# Reading a helical minibinder against a PTS dihydroxyacetone transporter from Bacillales

Start with the tryptophan near the C-terminal end of the target. It is the only one in the chain, and it offers a broad, flat, mostly greasy surface with an arginine close by. The target is a PTS dihydroxyacetone transporter from Bacillales (possibly just one domain of it), and the binder is a 75-residue bundle of three helices.

Every structure and every outcome here is computed by a prediction model; nobody has checked any of it at the bench.

Target sequence: MESMELASFQIISTVGGARSKITEALQCARQRNFTEAYQKIDEANEFLKEGHKNHVDLIQKEADGQEIPFSMLFMHAEDQFMSVYLLRDIAYEMIAMWKEIK

Starting binder sequence: MFEDIFELFLEYKQAAAIEKIKEARKIVKELGLPEKTVHKILKILVKGFPDVLSPEDINNLIKILDDFLDEEEDN

Backbone model:
Amino acid sequence: MESMELASFQIISTVGGARSKITEALQCARQRNFTEAYQKIDEANEFLKEGHKNHVDLIQKEADGQEIPFSMLFMHAEDQFMSVYLLRDIAYEMIAMWKEIK
Amino acid sequence: MFEDIFELFLEYKQAAAIEKIKEARKIVKELGLPEKTVHKILKILVKGFPDVLSPEDINNLIKILDDFLDEEEDN
């Protein structure tokens, strides 16, 4: 299996993990468990760090002349990564705002 | 090159959405808006980001905001 294809699937998988943790964080905040909410955000950050590392590794391999089909999978991985990165930042601001209201 | 394009695209989407949320937070704090009003404002802002958030993510955020509204009214 091409290492670029595997790396792209790994990015998509880690993005999914981050999305799940962000959702859990907001659910914790709804119950006013803010310590646990921030802990879930930290877990999401670890997924995003892993995805970013795999993304950088994939970019380097694509620059070395990988085939176009792997670029389409990479574009999908980029799209997913950008969505969850933004979702995390939005969630963080929402949690902080809710904590201050009470 | 992809790193640069990815980073620039991410910055544009993040800056627009996050800036609006941060401004809402400042207004909420400055005016002392009630929590129910804050939740309604956040729902409007989140629904305004269909180009940057997936429909699934938007729906999840809206559901959580609605749950906050229900809990607040019960208290």

In the starting model, that tryptophan, target Trp98, meets His39, Leu42, Leu65 and Phe68 of the binder. Around it lie a greasy strip (target Leu86, Leu87, Ile90, Met94, Met97), an acidic edge (Glu93, Glu100) and a basic edge (Arg19, Arg30). Binder helix 1 runs along the acidic edge, and helix 3 covers the basic one. Each variant below is built on the working design of the moment, so try guessing how each set of mutations fares.

## 1. Alanine 24, valine 28 and valine 38

The mutations are alanine 24 to serine, valine 28 to alanine and valine 38 to isoleucine. Together they are predicted to make the binder bind the target worse, so the working design stays as it is.

In the working design, Ala24 and Val28 on helix 1 both meet target Met97, Ala24 only lightly. Val38 on helix 2 covers Met97 and Ile101. The model doesn't place the variant reliably, so there are no new contacts to read. One plausible factor is that alanine at 28 is smaller and covers less of Met97.

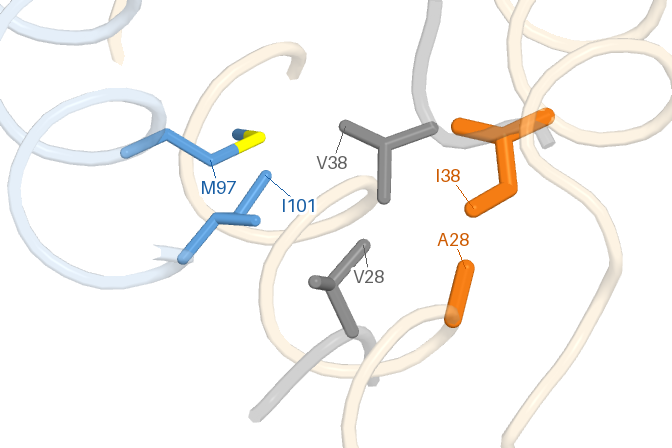
Valine 38 to isoleucine and valine 28 to alanine, laid onto the earlier design's pose, with the old side chains in gray, the new ones in orange and target Met97 and Ile101 in blue. Each close-up shows one of several predicted models, with close polar atoms joined by dashes; the description keeps to bonds found in a majority of the models.

## 2. Glutamate 3, leucine 10 and lysine 22

This variant carries glutamate 3 to leucine, leucine 10 to phenylalanine and lysine 22 to tyrosine. The combination is predicted to impair binding, and none of it is kept.

All three positions are on helix 1. Glu3 has no steady partner on the target, Leu10 sits against target Met82, and Lys22 lies along target Glu93. The variant's own pose is too uncertain to interpret. The lysine looks like the costliest loss, since tyrosine puts no positive charge beside Glu93, but that is an inference.

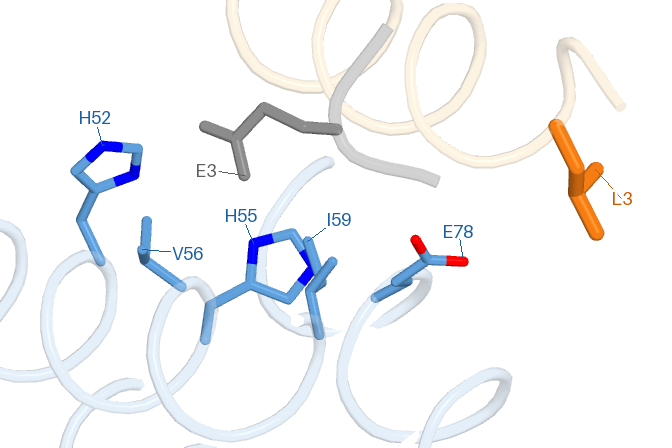
Glutamate 3 to leucine, laid onto the earlier design's pose, with target His52, His55, Val56, Ile59 and Glu78.

## 3. Phenylalanine 9, leucine 42 and leucine 53

Here the mutations are phenylalanine 9 to tryptophan, leucine 42 to phenylalanine and leucine 53 to phenylalanine. Relative to the working design, this variant is predicted to bind worse, and it is dropped.

Phe9 on helix 1 has no steady target contact. Leu42 on helix 2 nestles among target Met94, Met97 and Trp98, while Leu53, in the loop before helix 3, touches Leu86, Leu87 and Ile90. The model gives no trustworthy placement for the new rings. All three side chains get bulkier, so crowding is a reasonable guess.

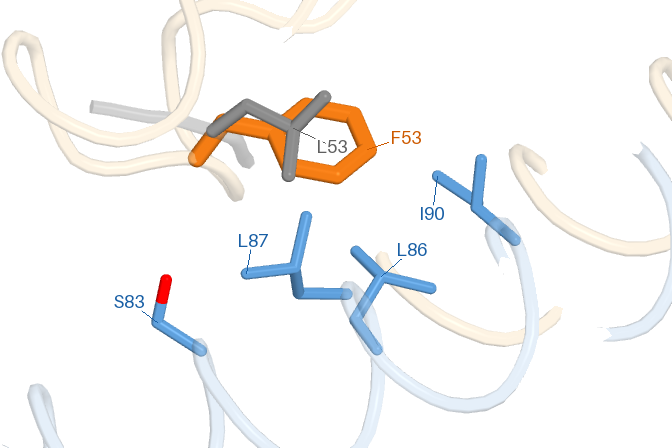
Leucine 53 to phenylalanine, with target Ser83, Leu86, Leu87 and Ile90.

## 4. Phenylalanine 49, isoleucine 64 and glutamate 71

The set is phenylalanine 49 to asparagine, isoleucine 64 to valine and glutamate 71 to glutamine. Per the model, it is expected to impair recognition of the target, and the working design doesn't change.

Phe49, at the end of helix 2, rests on target Ile90. On helix 3, Ile64 sits against target Leu26, and Glu71 just grazes target Arg30. What replaces these contacts can't be read with any confidence. Asparagine is the most drastic swap, likely a poor one because it sets a polar group against greasy Ile90.

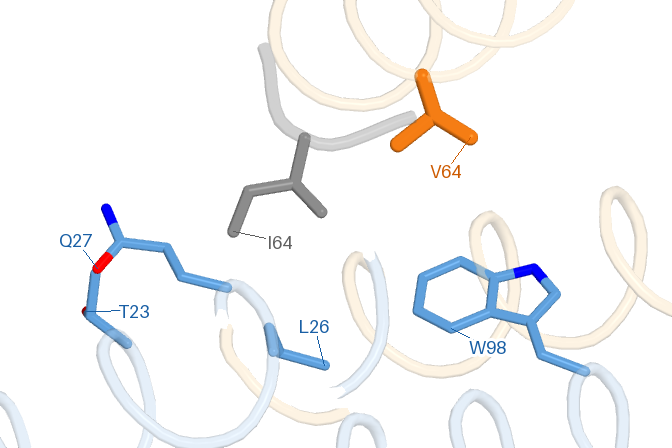
Isoleucine 64 to valine, laid onto the earlier design's pose, with target Thr23, Leu26, Gln27 and Trp98.

## 5. Leucine 10, leucine 53 and glutamate 71

This one combines leucine 10 to valine, leucine 53 to phenylalanine and glutamate 71 to aspartate. The predicted consequence is weakened binding, so all three are set aside.

Leu10 still holds target Met82 in the working design, Leu53 still covers Leu86, Leu87 and Ile90, and Glu71 still only skims Arg30. The variant's interface is not resolved well enough to compare. Aspartate keeps the negative charge near Arg30, so the likelier trouble is at the two leucines, one trimmed and one swapped for a bulky ring.

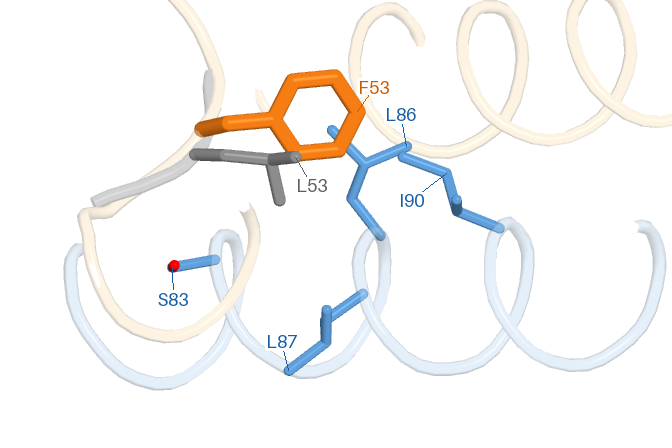
Leucine 53 to phenylalanine, laid onto the earlier design's pose, with target Ser83, Leu86, Leu87 and Ile90.

## 6. Isoleucine 21, glutamate 56 and glutamate 71

The mutations are isoleucine 21 to leucine, glutamate 56 to glutamine and glutamate 71 to aspartate. Together they are predicted to make the binder bind the target better, and all three enter the working design.

On helix 1, Ile21 touches only target Glu93, whereas Leu21 reaches Ile90 as well. On helix 3, Glu71 makes only slight contact with Arg30, whereas Asp71 forms a salt bridge with it. Residue 56 has no steady contact in either version. The new charge pair and the extra greasy contact both plausibly help, though nothing here separates them.

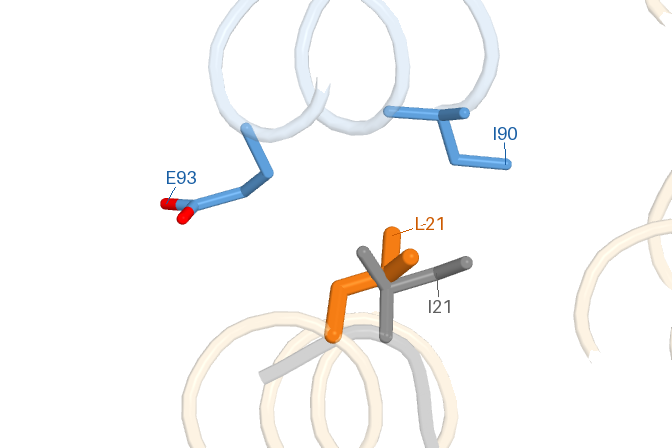
Isoleucine 21 to leucine, with target Ile90 and Glu93.

## 7. Lysine 22, histidine 39 and phenylalanine 68

Now the mutations are lysine 22 to tyrosine, histidine 39 to tryptophan and phenylalanine 68 to methionine. This set is predicted to impair binding by a wide margin, and it is discarded.

Lys22 lies along target Glu93. His39 on helix 2 both hydrogen-bonds to target Trp98 and rests against it, and Phe68 on helix 3 covers Trp98 and Arg30. The prediction is too unsure to show what the new residues do. Methionine has no aromatic ring to offer Trp98 and Arg30, which may be part of the cost.

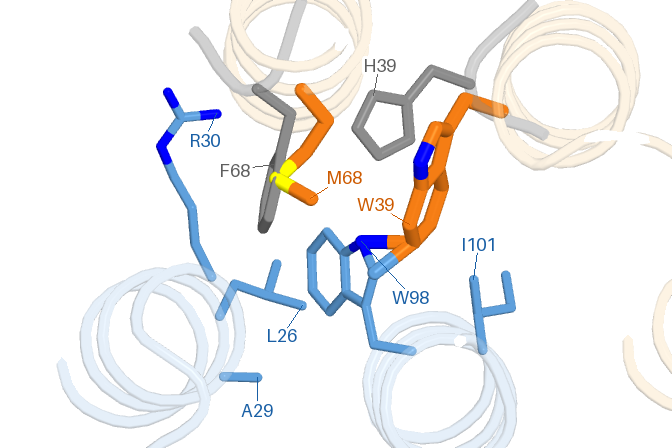
Histidine 39 to tryptophan and phenylalanine 68 to methionine, with target Leu26, Ala29, Arg30, Trp98 and Ile101.

## 8. Leucine 21, lysine 22 and isoleucine 64

This variant has leucine 21 to phenylalanine, lysine 22 to glutamate and isoleucine 64 to methionine. Relative to the working design, it is predicted to bind worse, and nothing is carried forward.

Leu21 rests on target Ile90 and Glu93, its neighbor Lys22 also meets Glu93, and Ile64 on helix 3 touches Leu26. No dependable pose comes out for the variant. The clearest suspect is glutamate 22, which would bring a negative charge up to the target's own Glu93.

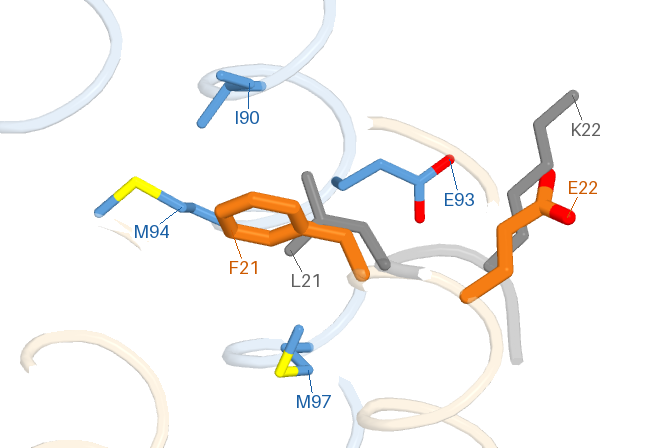
Leucine 21 to phenylalanine and lysine 22 to glutamate, with target Ile90, Glu93, Met94 and Met97.

## 9. Glutamine 14, alanine 16 and phenylalanine 68

The mutations are glutamine 14 to lysine, alanine 16 to glutamate and phenylalanine 68 to methionine. Per the model, they are expected to impair recognition of the target severely, so the working design stands.

Gln14 on helix 1 sits against target Leu86, Ala16 has no steady contact, and Phe68 covers Arg30 and Trp98. The replacements can't be located with confidence. Losing the ring at 68 is again a candidate, as in variant 7, but the two new charges on helix 1 cloud the picture.

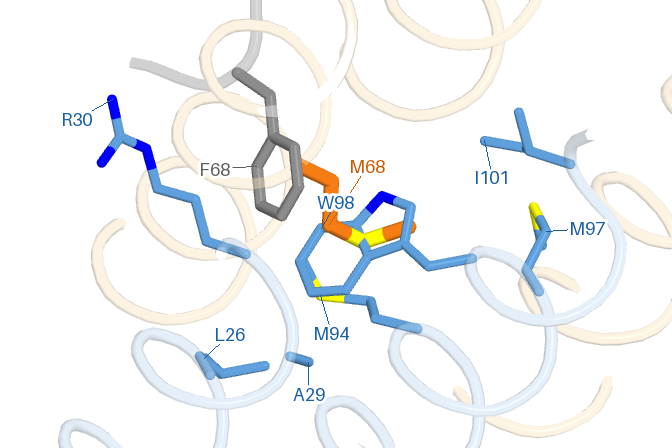
Phenylalanine 68 to methionine, laid onto the earlier design's pose, with target Leu26, Ala29, Arg30, Met94, Met97, Trp98 and Ile101.

## 10. Serine 54 and leucine 61

Two mutations this time: serine 54 to glutamate and leucine 61 to lysine. The predicted consequence is strongly weakened binding, and both are rejected.

Ser54, in the loop leading into helix 3, has a light brush with target Ser83. Leu61, on helix 3, sits against Leu87 and Met94. The modelled complex becomes too uncertain to describe. Lysine at 61 would set a charge against two greasy side chains, which probably costs a good deal.

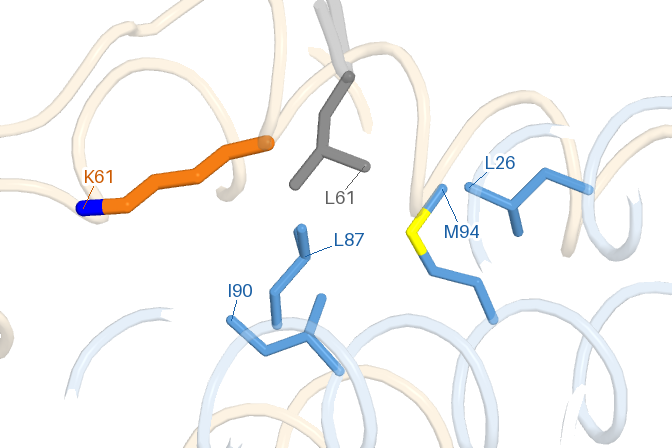
Leucine 61 to lysine, laid onto the earlier design's pose, with target Leu26, Leu87, Ile90 and Met94.

## 11. Leucine 53, leucine 61 and asparagine 75

This set is leucine 53 to phenylalanine, leucine 61 to valine and asparagine 75 to tyrosine. It is predicted to make the binder bind the target much worse, and the working design is unchanged.

Leu53 and Leu61 both lean on target Leu87; Leu53 adds Leu86 and Ile90, and Leu61 adds Met94. Asn75, the last residue, has no steady contact. The variant gives no reliable view of its interface. Valine keeps position 61 greasy but is shorter, so it may not fill the same space.

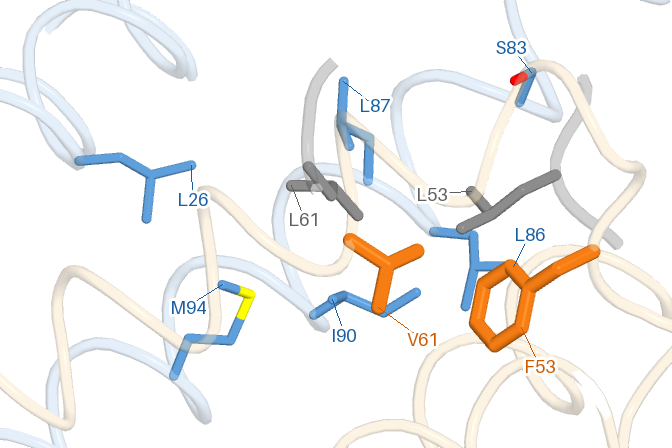
Leucine 53 to phenylalanine and leucine 61 to valine, laid onto the earlier design's pose, with target Leu26, Ser83, Leu86, Leu87, Ile90 and Met94.

## 12. Leucine 61 and aspartate 67

The pair is leucine 61 to phenylalanine and aspartate 67 to glutamate. It is predicted to impair binding, and neither mutation is kept.

Leu61 holds its place against target Leu87 and Met94. Asp67, further along helix 3, lies on Arg30 and also hydrogen-bonds to it through the binder's backbone. The new arrangement isn't predicted clearly. Both replacements are larger while keeping the greasy or acidic character, so a tight fit is a fair inference.

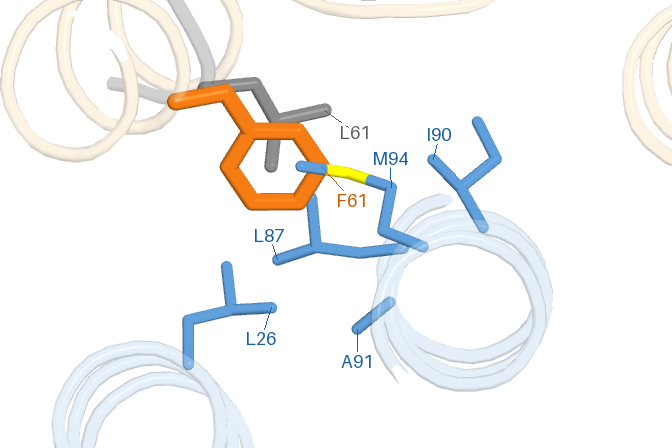
Leucine 61 to phenylalanine, with target Leu26, Leu87, Ile90, Ala91 and Met94.

## 13. Glutamate 3 and asparagine 60

The mutations are glutamate 3 to lysine and asparagine 60 to leucine. Relative to the working design, this variant is predicted to bind better, and both join it.

Glu3, near the start of helix 1, only glances off target Ile59, while Lys3 forms a salt bridge with target Glu78. On helix 3, Asn60 touches nothing steadily, while Leu60 lies against Arg19. Elsewhere, Ser54 now hydrogen-bonds to Ser83 and Gln56 meets Arg19. Swapping a negative for a positive charge near Glu78 makes sense, but the two mutations' shares can't be separated.

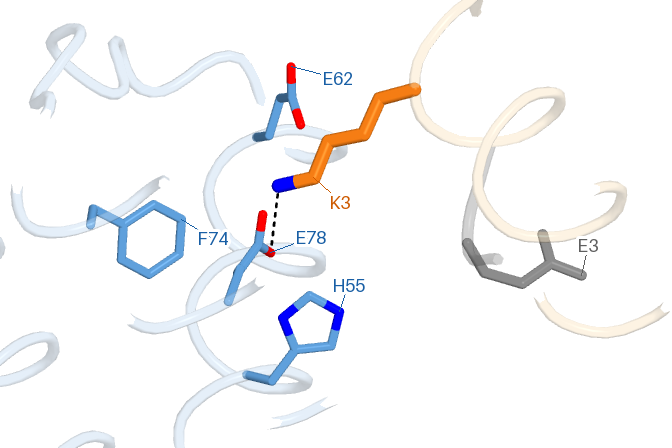
Glutamate 3 to lysine, with the old binder laid onto the new pose and target His55, Glu62, Phe74 and Glu78.

## 14. Aspartate 67 and phenylalanine 68

Next come aspartate 67 to tyrosine and phenylalanine 68 to tryptophan. Per the model, the pair is expected to impair recognition of the target, so the working design keeps Asp67 and Phe68.

This pose is readable. Asp67 has a salt bridge with target Arg30; Tyr67 loses it but keeps the backbone hydrogen bond and adds Gln27. Trp68 keeps Arg30 and Trp98, gains Leu26 and Met94, and hydrogen-bonds to the backbone of Leu26. Elsewhere, Lys3 loses Glu78 and His39 loses its hydrogen bond to Trp98. Gains and losses are mixed, and the contacts alone don't explain the result.

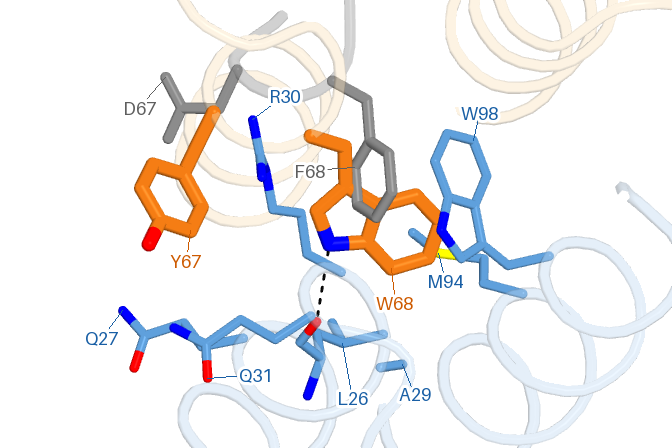
Phenylalanine 68 to tryptophan and aspartate 67 to tyrosine, with target Leu26, Gln27, Ala29, Arg30, Gln31, Met94 and Trp98.

## 15. Lysine 22 and aspartate 71

The two mutations are lysine 22 to isoleucine and aspartate 71 to serine. The predicted consequence is badly weakened binding, and both are dropped.

Lys22 runs along target Glu93 on one side of the interface, and Asp71 pairs with Arg30 on the other. The variant's pose is too doubtful to show replacements. Each mutation removes a charge that sits near an opposite charge on the target, which probably hurts, though the shares are unknown.

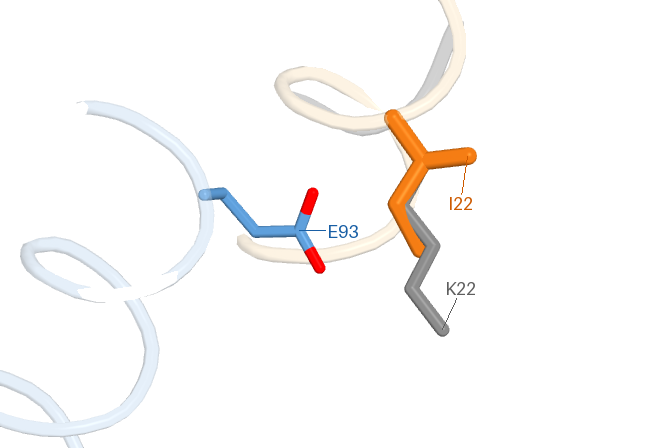
Lysine 22 to isoleucine, with target Glu93.

## 16. Valine 46, proline 50 and aspartate 67

This variant carries valine 46 to isoleucine, proline 50 to lysine and aspartate 67 to glutamine. It is predicted to make the binder bind the target better, and all three are carried forward.

Val46 on helix 2 has no steady contact, but the longer Ile46 reaches target Met94. Residue 50, in the following loop, touches nothing before or after. Asp67 gives up its salt bridge with Arg30; Gln67 still lies on Arg30 and hydrogen-bonds to Gln27. Glutamine's uncharged polar group may suit this spot, so the lost salt bridge looks affordable in this combination.

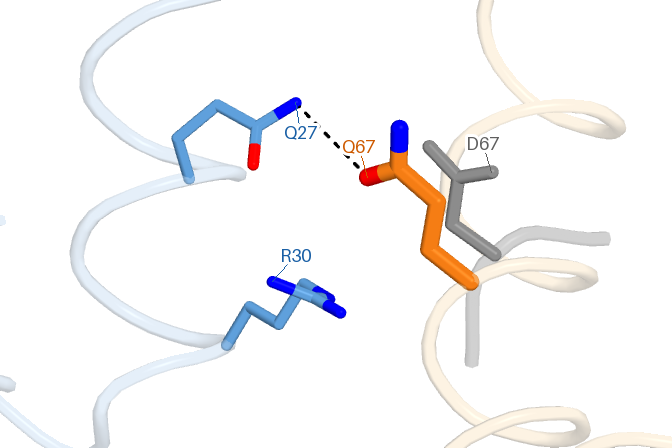
Aspartate 67 to glutamine, with target Gln27 and Arg30.

## 17. Isoleucine 18, leucine 31 and glutamate 35

The set is isoleucine 18 to methionine, leucine 31 to lysine and glutamate 35 to alanine. It is predicted to improve binding, and the working design takes all three.

On helix 1, Met18 keeps target Asp89 and Ile90 but leaves Glu93, and residue 31 has no steady contact either way. At the start of helix 2, Glu35 sits on Ile101, while Ala35 sits on Trp98. Gln67 gains a hydrogen bond to Arg30, but Leu10 loses Met82 and His39 loses Trp98 altogether. Taking a charge away from this greasy corner may help.

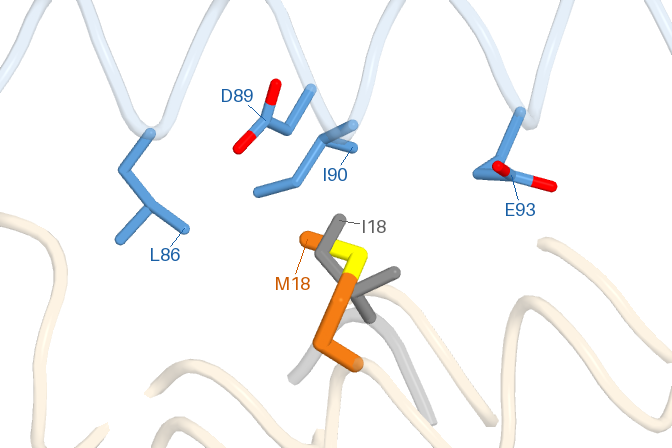
Isoleucine 18 to methionine, with target Leu86, Asp89, Ile90 and Glu93.

## 18. Leucine 21, alanine 24 and leucine 33

The mutations are leucine 21 to phenylalanine, alanine 24 to serine and leucine 33 to methionine. Relative to the working design, this variant is predicted to bind about the same, so it is not adopted.

Phe21 keeps target Ile90 and Glu93 and adds Met94 and Met97. Ser24 touches Met97 as faintly as Ala24 does. Residue 33, between helices 1 and 2, keeps its backbone-to-backbone hydrogen bond with Lys102, which doesn't depend on the side chain. Why the extra contacts of Phe21 bring no predicted gain isn't clear from the pose.

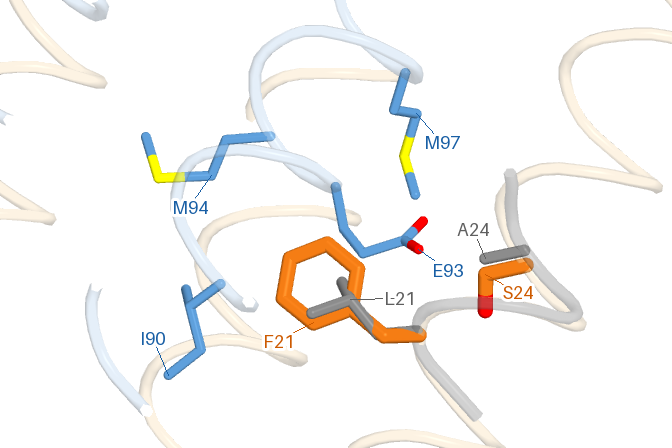
Leucine 21 to phenylalanine and alanine 24 to serine, with target Ile90, Glu93, Met94 and Met97.

## Where the design ends up

The best design is the one from variant 17, and it is predicted to bind far better than the starting binder.

Final binder sequence: MFKDIFELFLEYKQAAAMEKLKEARKIVKEKGLPAKTVHKILKILIKGFKDVLSPQDINLLIKILDQFLDDEEDN

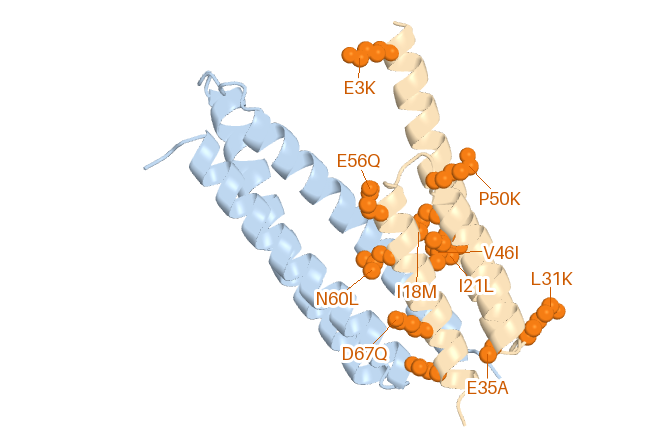
The whole final complex, with the target in pale blue, the binder in pale orange and the side chains that differ from the start as orange spheres.

## What this target wants from a binder

The predictions favor a greasy core with charges at its edges. In the core, leucine looks best at 61: lysine, valine and phenylalanine all appear in variants with worse predictions, always with company. Leucine at 53 has similar support, since phenylalanine there falls short in three different combinations. Both residues face the target's Leu86, Leu87, Ile90 and Met94 strip, where leucine is the safe choice. Position 21 is more forgiving, since leucine and phenylalanine come out level in variant 18.

Around target Trp98 and Arg30, keep phenylalanine at 68. Methionine and tryptophan both appear only in losing combinations, so neither dropping the ring nor enlarging it finds support. Alanine at 35 sits well beside Trp98 in the final model.

At the acidic edge, keep lysine at 22 next to target Glu93; tyrosine, glutamate and isoleucine all coincide with worse predictions. Arg25 also pairs with Glu93 in the final model, though it is never varied. At the basic edge, position 71 seems to want a negative charge near target Arg30. Aspartate is part of a winning set, despite one losing appearance alongside other changes, while glutamine and serine appear only in losing ones. Position 67, also against Arg30, does well with uncharged glutamine, so not every residue near an arginine needs to be acidic.

The things to avoid are charges in the greasy core, negative charge beside Glu93, and oversized rings at 53 and 61. All of these mutations were tested in groups, so treat each lesson as a reasonable suspicion rather than a proven rule.